Biochemist: The target is a sigma-70 family RNA polymerase sigma factor from Bacteroidota, and the starting design is a 78-residue minibinder.

Target sequence: MDILQNYQKKLFPFAYNILGSVDDAFDVIQDVVVNFLEGNRDHISNESAYLIKGVINKSINLKKRSRKTVGDFNWLPEPIGTENTDHSIATKEIISYSMLVLLEYLSPRERAVFILKNVFDYSHKEIAEVFSISVDNSKQLLHRAKKTLNNQGGDLSLKGFTSNDLLSKYVEVIKSGDVKKLEEMLSENIITHGEGGGKPGQALISIFGASDVAALLIQTFELHLRKFRNQFSDVNNSPAILYYAGSKLIACQIFEIEQESGKITNMYFVAGRKKLKGILGSGHLHAGGKPVQE

Starting design: MSEEEKDEIFFKILFVVLALFSKFNEKKFKKVVKYIRENKDELDKKDLKKLIKLLEKVANGNASKDSKKELKELKKEI

Backbone model:
Amino acid sequence: MDILQNYQKKLFPFAYNILGSVDDAFDVIQDVVVNFLEGNRDHISNESAYLIKGVINKSINLKKRSRKTVGDFNWLPEPIGTENTDHSIATKEIISYSMLVLLEYLSPRERAVFILKNVFDYSHKEIAEVFSISVDNSKQLLHRAKKTLNNQGGDLSLKGFTSNDLLSKYVEVIKSGDVKKLEEMLSENIITHGEGGGKPGQALISIFGASDVAALLIQTFELHLRKFRNQFSDVNNSPAILYYAGSKLIACQIFEIEQESGKITNMYFVAGRKKLKGILGSGHLHAGGKPVQE
Amino acid sequence: MSEEEKDEIFFKILFVVLALFSKFNEKKFKKVVKYIRENKDELDKKDLKKLIKLLEKVANGNASKDSKKELKELKKEI
């Protein structure tokens, strides 16, 4: 179990950044590591590189299958808790939640190339070897990925910026109902995202602009969120508010902050027990066996 | 239905309803009315009344006669 746990911690960012699903990431890693441990290893000179390649390729295949089943949906990926100090070293390679959402616009292979290049500093030669493609093909995949991300509003950074005082001020302002003060905390071009529509968990709803977003935030708080206990946390290395009914996690609100202005540029409301598993089961990254919550 | 499931459903409906104030969409309005009707026996009456009141506000000056009629019928069912 030490071996699986050690591999799992290192491999998780590769799988998760491609899949956007915590459970799927653990499943892929377990399959690859178990096959590695049970198989013939006589010809493997670099275990880490072999396992990373296996995880990446299996993640791409699983992502392709998932997209065929769900169709062309925009919806929110599974967030993961990153507050634990042991997680901070291993979790630095987890991309921001806003980028994770944006990467859903890419094909699985384009997404993987973008992640390897920009998160893990792979050369095009190294990427070409992982996928058994030419260096020119790797460059073309990255070019298409960047073009798609730029067309979809791609000024989002791979890493969020936080101010520890921001969440405290936000909660103070939201509780006061002061729309003007709330607008002053928001970027003029803020986008707030949540899941909605006819069936829960199937449609991404976005609201644009500081005025409309501020009004929505105050109403959402007054009509629903006020009754829950809130707790500050780090989710995908970004500031987040967790909302609890007793011990039960109901919703997660994730903030993306522009470093220079200190203003909130994106906000994500993630709800639902299945979607919030990566926050509830913080032991998924450290599990030496079954997760704490099966 | 658990309390978490009720809170999740209410929150997701509320988010759509509040988004309609920013940008009204007839198809989304009709869908959320239908979804509320499908869940009316599972959600608390207090929460349902909040949603209906908000939908009445957003419908005023925006929604078609057919959509307003559907909302009025839903209100009678609650």

How does the binder sit?

Structural biologist: All structures and binding effects here are computed, not measured, and may be mistaken. The binder lays helix 1 across the target's strands and a neighboring helix. Near its start, binder E4, D7 and K12 form salt bridges with target K248, K227 and E195, respectively. Binder F11 lies against target H224 and F269, while binder F15 reaches the target's T192 to G194 strand, I205 and I207. Binder L14 and L18 lean on the target helix around L216 to L223, and binder S22 hydrogen bonds to target D212.

Biochemist: With that as the parent, what does F10Q/S22I in helix 1 do?

Structural biologist: It is predicted to bind far worse. Binder Q10 still meets target H224, as the phenylalanine does. Binder I22 adds contact with target I207 and L216 but cannot hydrogen bond to D212. A hydrocarbon beside that carboxylate is probably costly, though losing the ring at position 10 may also matter.

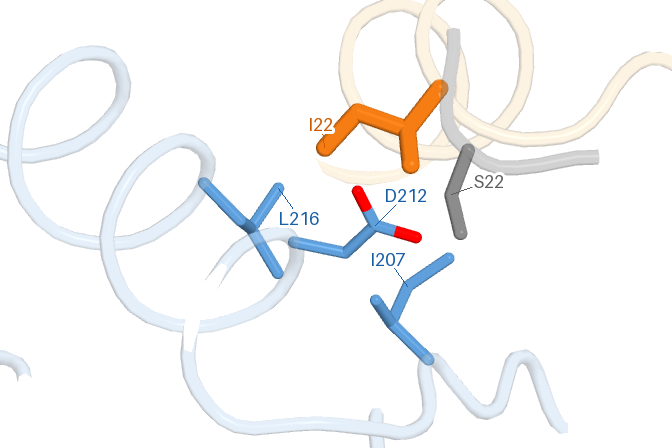
S22I beside target I207, D212 and L216, with the old side chain gray, the new one orange and target residues blue. Here and below, any dashes link polar atoms that lie close in one sampled model; the text follows the consensus of the predictions, so the two can differ.

Biochemist: What about F11H/L14I, midway along that helix?

Structural biologist: This variant underperforms badly in silico. Binder F11 touches target T220, H224, L225, F269 and A271, whereas the smaller, more polar histidine reaches only H224 and A251. Binder I14 keeps target L223 and adds H224. Reduced nonpolar coverage could be responsible, as could a beta-branched residue in the helix.

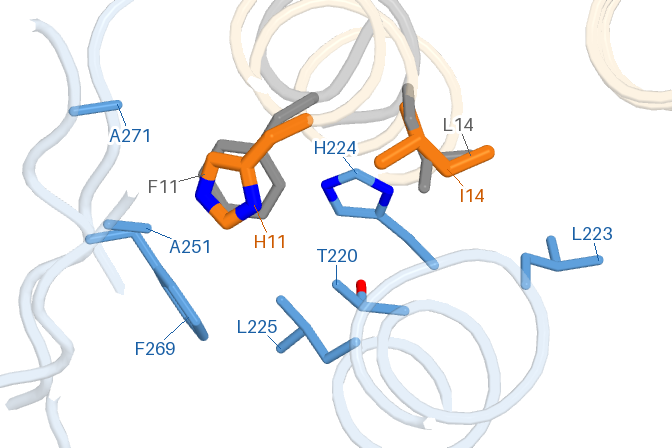
F11H/L14I among target T220, L223, H224, A251 and F269.

Biochemist: And S22K alone?

Structural biologist: It is far inferior by the score. The parent's serine hydrogen bonds to target D212, and lysine might seem a natural partner for that acid. However, the variant cannot be placed reliably on the target, so I can only infer that the long side chain fits poorly.

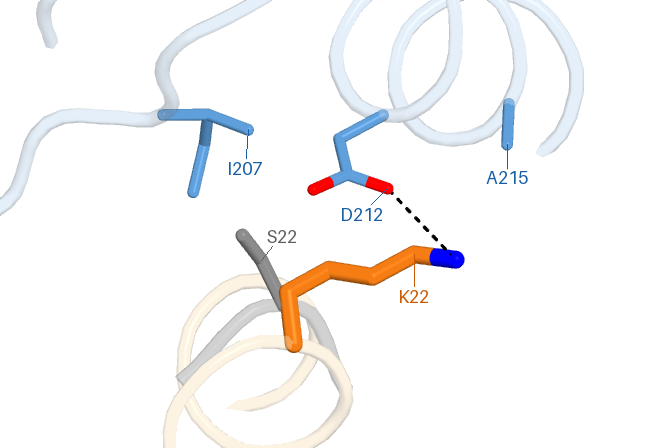
S22K near target I207, D212 and A215.

Biochemist: How does D7Y fare, early in helix 1?

Structural biologist: It is predicted to bind better and becomes the parent. The binder gives up its salt bridge to target K227 and this position's contact with I250. The tyrosine instead rests against K227, keeps H224 and F228, and reaches A245. Aromatic rings and a lysine's hydrocarbon stem plausibly suit a broad ring better than a small carboxylate.

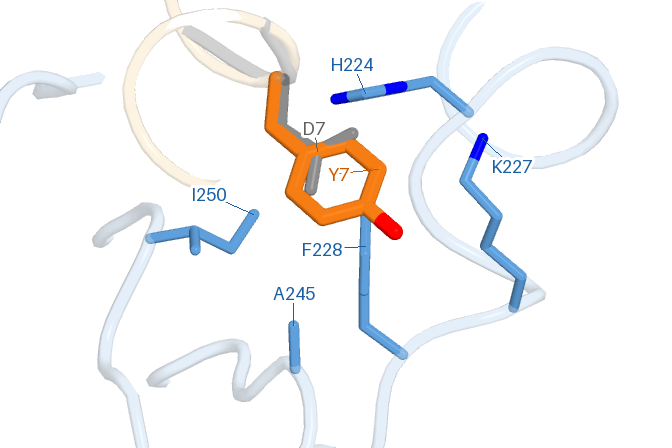
D7Y with target H224, K227, F228, A245 and I250.

Biochemist: With Y7 in place, what happens with F11M?

Structural biologist: Predicted binding is much worse. The parent's F11 lies against target T220, H224, F269 and A271, but the methionine variant has no dependable arrangement to compare. Methionine is also nonpolar, so hydrophobicity alone seems insufficient here. A flat, rigid ring may matter.

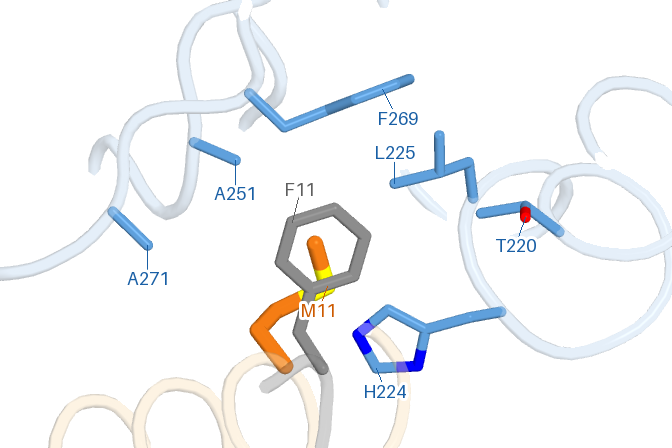
F11M amid target T220, H224, F269 and A271.

Biochemist: What about L18I/K28P, in helices 1 and 2?

Structural biologist: By the score, it is greatly inferior. Binder I18 retains target L216 and Q219 but loses T220. Binder K28 touches target I205 in this parent, while proline makes no lasting contact. Binder Y7 also loses target K227, and F11 loses target A271. Proline may distort helix 2, and isoleucine's branching may shorten its reach, but their effects cannot be separated.

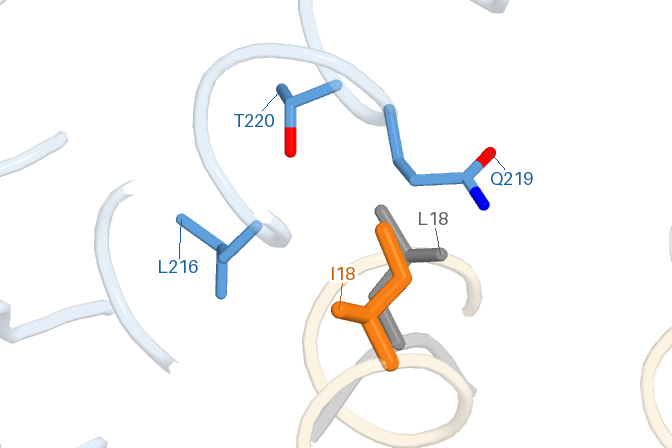
L18I against target L216, Q219 and T220.

Biochemist: And replacing both central phenylalanines, F11H/F15Y?

Structural biologist: That outperforms the parent in silico, and both replacements carry forward with Y7. Binder Y15 keeps most of the phenylalanine's packing and adds hydrogen bonding to the target backbone at T192, H193, G194 and I205. Binder H11 holds target H224 and F269 while losing T220 and A271. In helix 2, binder Y35 gains a hydrogen bond to the backbone of target G198.

A buried hydroxyl needs polar partners, and these strands appear to supply them. That makes Y15 the likelier source of the gain, especially as F11H fares poorly alongside L14I, but neither replacement is isolated.

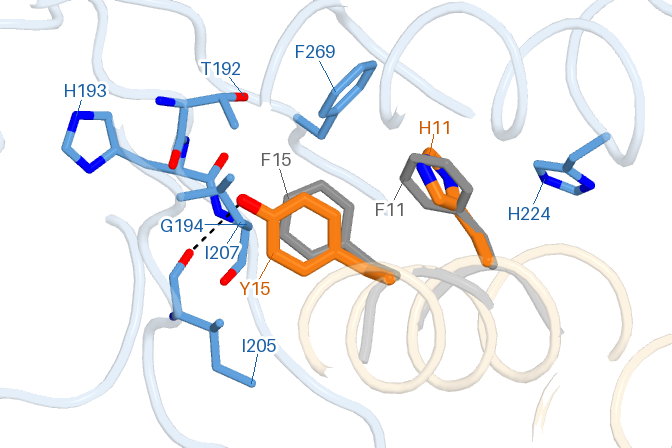
F11H/F15Y with target T192, H193, G194, I205, H224 and F269.

Biochemist: What does S22A do to this parent?

Structural biologist: It is predicted to bind far worse. Alanine removes just the hydroxyl that bonds to target D212, and the binder's placement becomes uncertain. Since alanine is small and favors helices, the missing hydrogen bond is a likelier cause than crowding or a damaged fold.

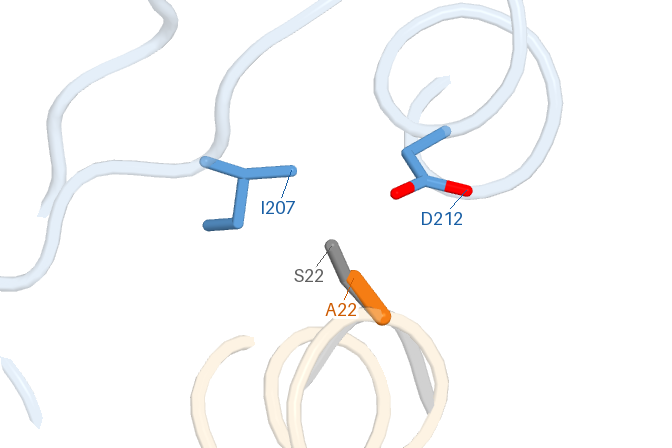
S22A, laid onto the parent's pose, beside target I207 and D212.

Biochemist: How about K12H/V16E, also in helix 1?

Structural biologist: It underperforms by a wide margin in silico. In the parent, K12 pairs with target E195 and makes a backbone hydrogen bond to G197, while binder V16 nestles against target G196 and I205. The variant yields no trustworthy structure of the complex. Mostly neutral histidine would probably forfeit the salt bridge, and glutamate would bring charge to a nonpolar contact.

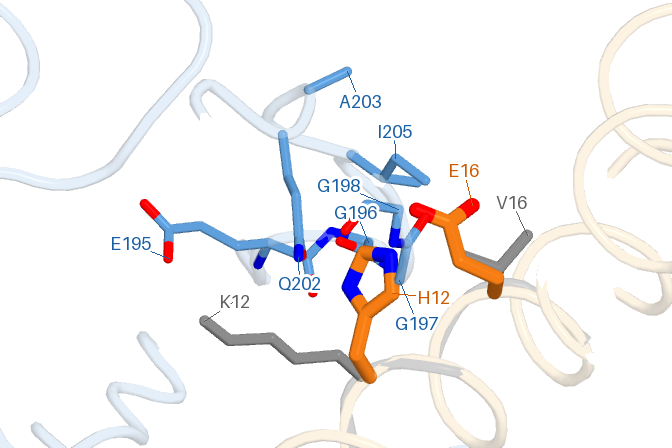
K12H/V16E, overlaid on the parent's pose, near target E195, G196, G197 and I205.

Biochemist: And I13L, in the same helix?

Structural biologist: Predicted binding is about the same, so the parent stays. Binder I13 grazes target G197, and leucine similarly brushes G198. Elsewhere, binder K50 gains a hydrogen bond to the backbone of target L223 but approaches the like-charged K227, which binder Y7 no longer touches. Position 13 seems peripheral enough to accept either isomer.

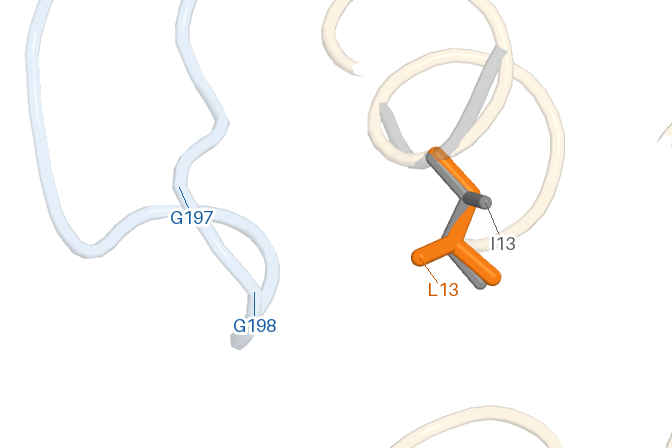
I13L next to target G197 and G198.

Biochemist: What comes of V16E/S22A?

Structural biologist: The pair is far inferior by the score. Binder E16 keeps target G196 and hydrogen bonds to the G197 backbone, but loses I205. Binder A22 only skims target I207 and D212, without the serine's hydrogen bond. The whole binder shifts, with E4 leaving target K248 and Y7 leaving target K227 and A245. S22A is damaging alone, so the contribution of V16E remains unclear.

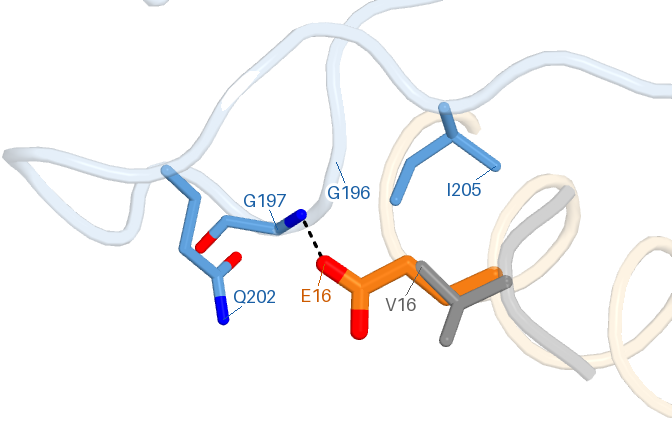
V16E with target G196, G197, Q202 and I205.

Biochemist: What about L14R, midway along helix 1?

Structural biologist: It is expected to bind much worse. Binder L14 makes a nonpolar contact with target L223, and with arginine the model settles on no convincing placement. A long, charged side chain presumably makes a poor partner for that leucine.

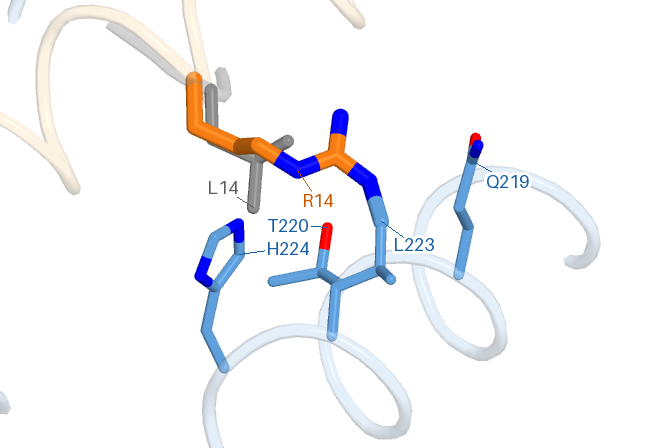
L14R near target Q219, T220, L223 and H224.

Biochemist: And E8V/E38N, in helices 1 and 2?

Structural biologist: This variant is inferior by the score. Binder V8 touches target A271 and G272 just as glutamate does, and position 38 has no persistent target contact either way. Binder H11 gains a hydrogen bond to target H224, while K12 loses its packing against target E195. These contacts do not clearly explain the decline, though both new residues are poorer helix formers than glutamate.

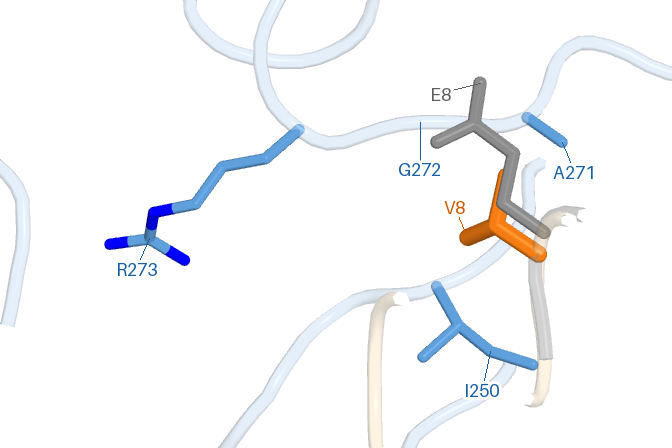
E8V beside target I250, A271, G272 and R273.

Biochemist: How does K12H/S22A compare?

Structural biologist: In silico, it underperforms heavily. It removes the binder side chains that pair with target E195 and D212, and no reliable bound arrangement emerges. S22A could account for that by itself, so this does not establish that K12 is essential.

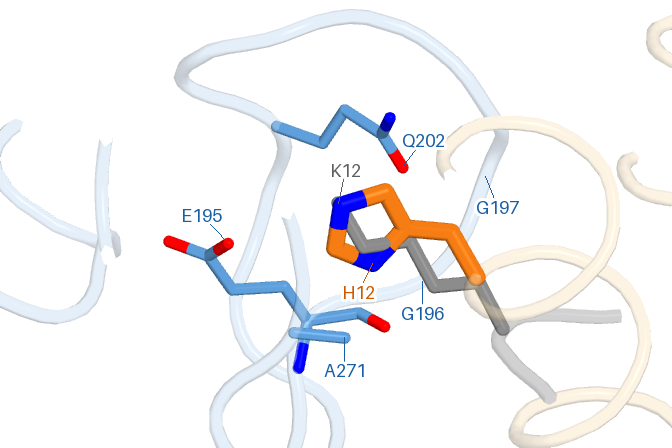
K12H near target E195, G196 and G197.

Biochemist: What about I13L/E70M, in helices 1 and 4?

Structural biologist: It is roughly level by the score and is not carried forward. Binder L13 sits more fully against target G197, while position 70 makes no sustained target contact before or after. Binder K50 again bonds to the backbone of target L223 and nears K227, and binder Y35 loses its hydrogen bond to target G198. These small changes may offset one another.

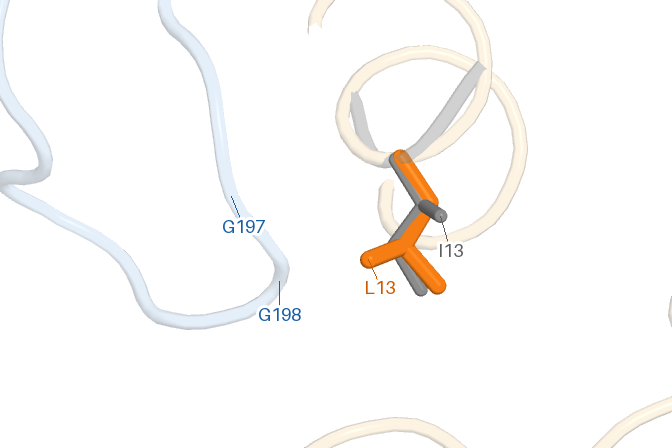
I13L alongside target G197 and G198.

Biochemist: Which design comes out best overall?

Structural biologist: The one carrying D7Y/F11H/F15Y. It is predicted to bind better than the start, and its interface is modelled with confidence.

Final design: MSEEEKYEIFHKILYVVLALFSKFNEKKFKKVVKYIRENKDELDKKDLKKLIKLLEKVANGNASKDSKKELKELKKEI

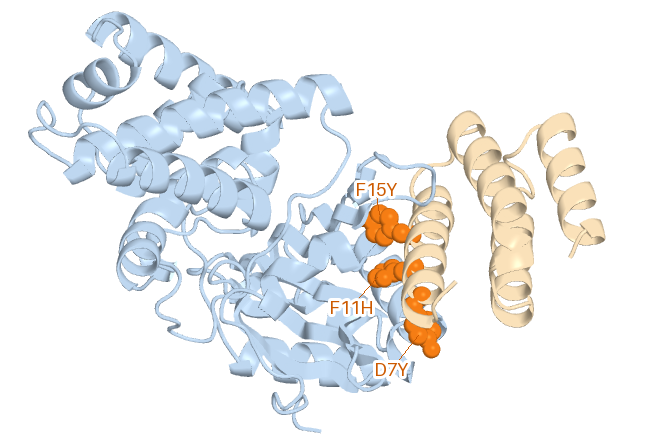
The final complex, with the target pale blue, the binder pale orange and the D7Y/F11H/F15Y side chains as orange spheres.

Biochemist: So what does this target want from a binder?

Structural biologist: The predictions favor a helix that combines rings with well-placed hydroxyls. On the binder, that means tyrosine at 7 against target H224, K227 and F228, and serine at 22 to hydrogen bond with target D212. Single replacements support both choices. They also favor tyrosine at 15, reaching the target's strand backbone, together with histidine at 11, although histidine has support only in that pairing.

The favored design keeps leucines at 14 and 18 against the target helix, K12 opposite target E195, and valine at 16 beside target G196 and I205. Of those, only position 14 is tested alone. Binder position 13 accepts isoleucine or leucine.

The predictions argue most directly against methionine at 11, arginine at 14, and alanine or lysine at 22. More tentatively, they discourage an acid at 16 and the introduction of proline or beta-branched residues at helical positions that meet the target.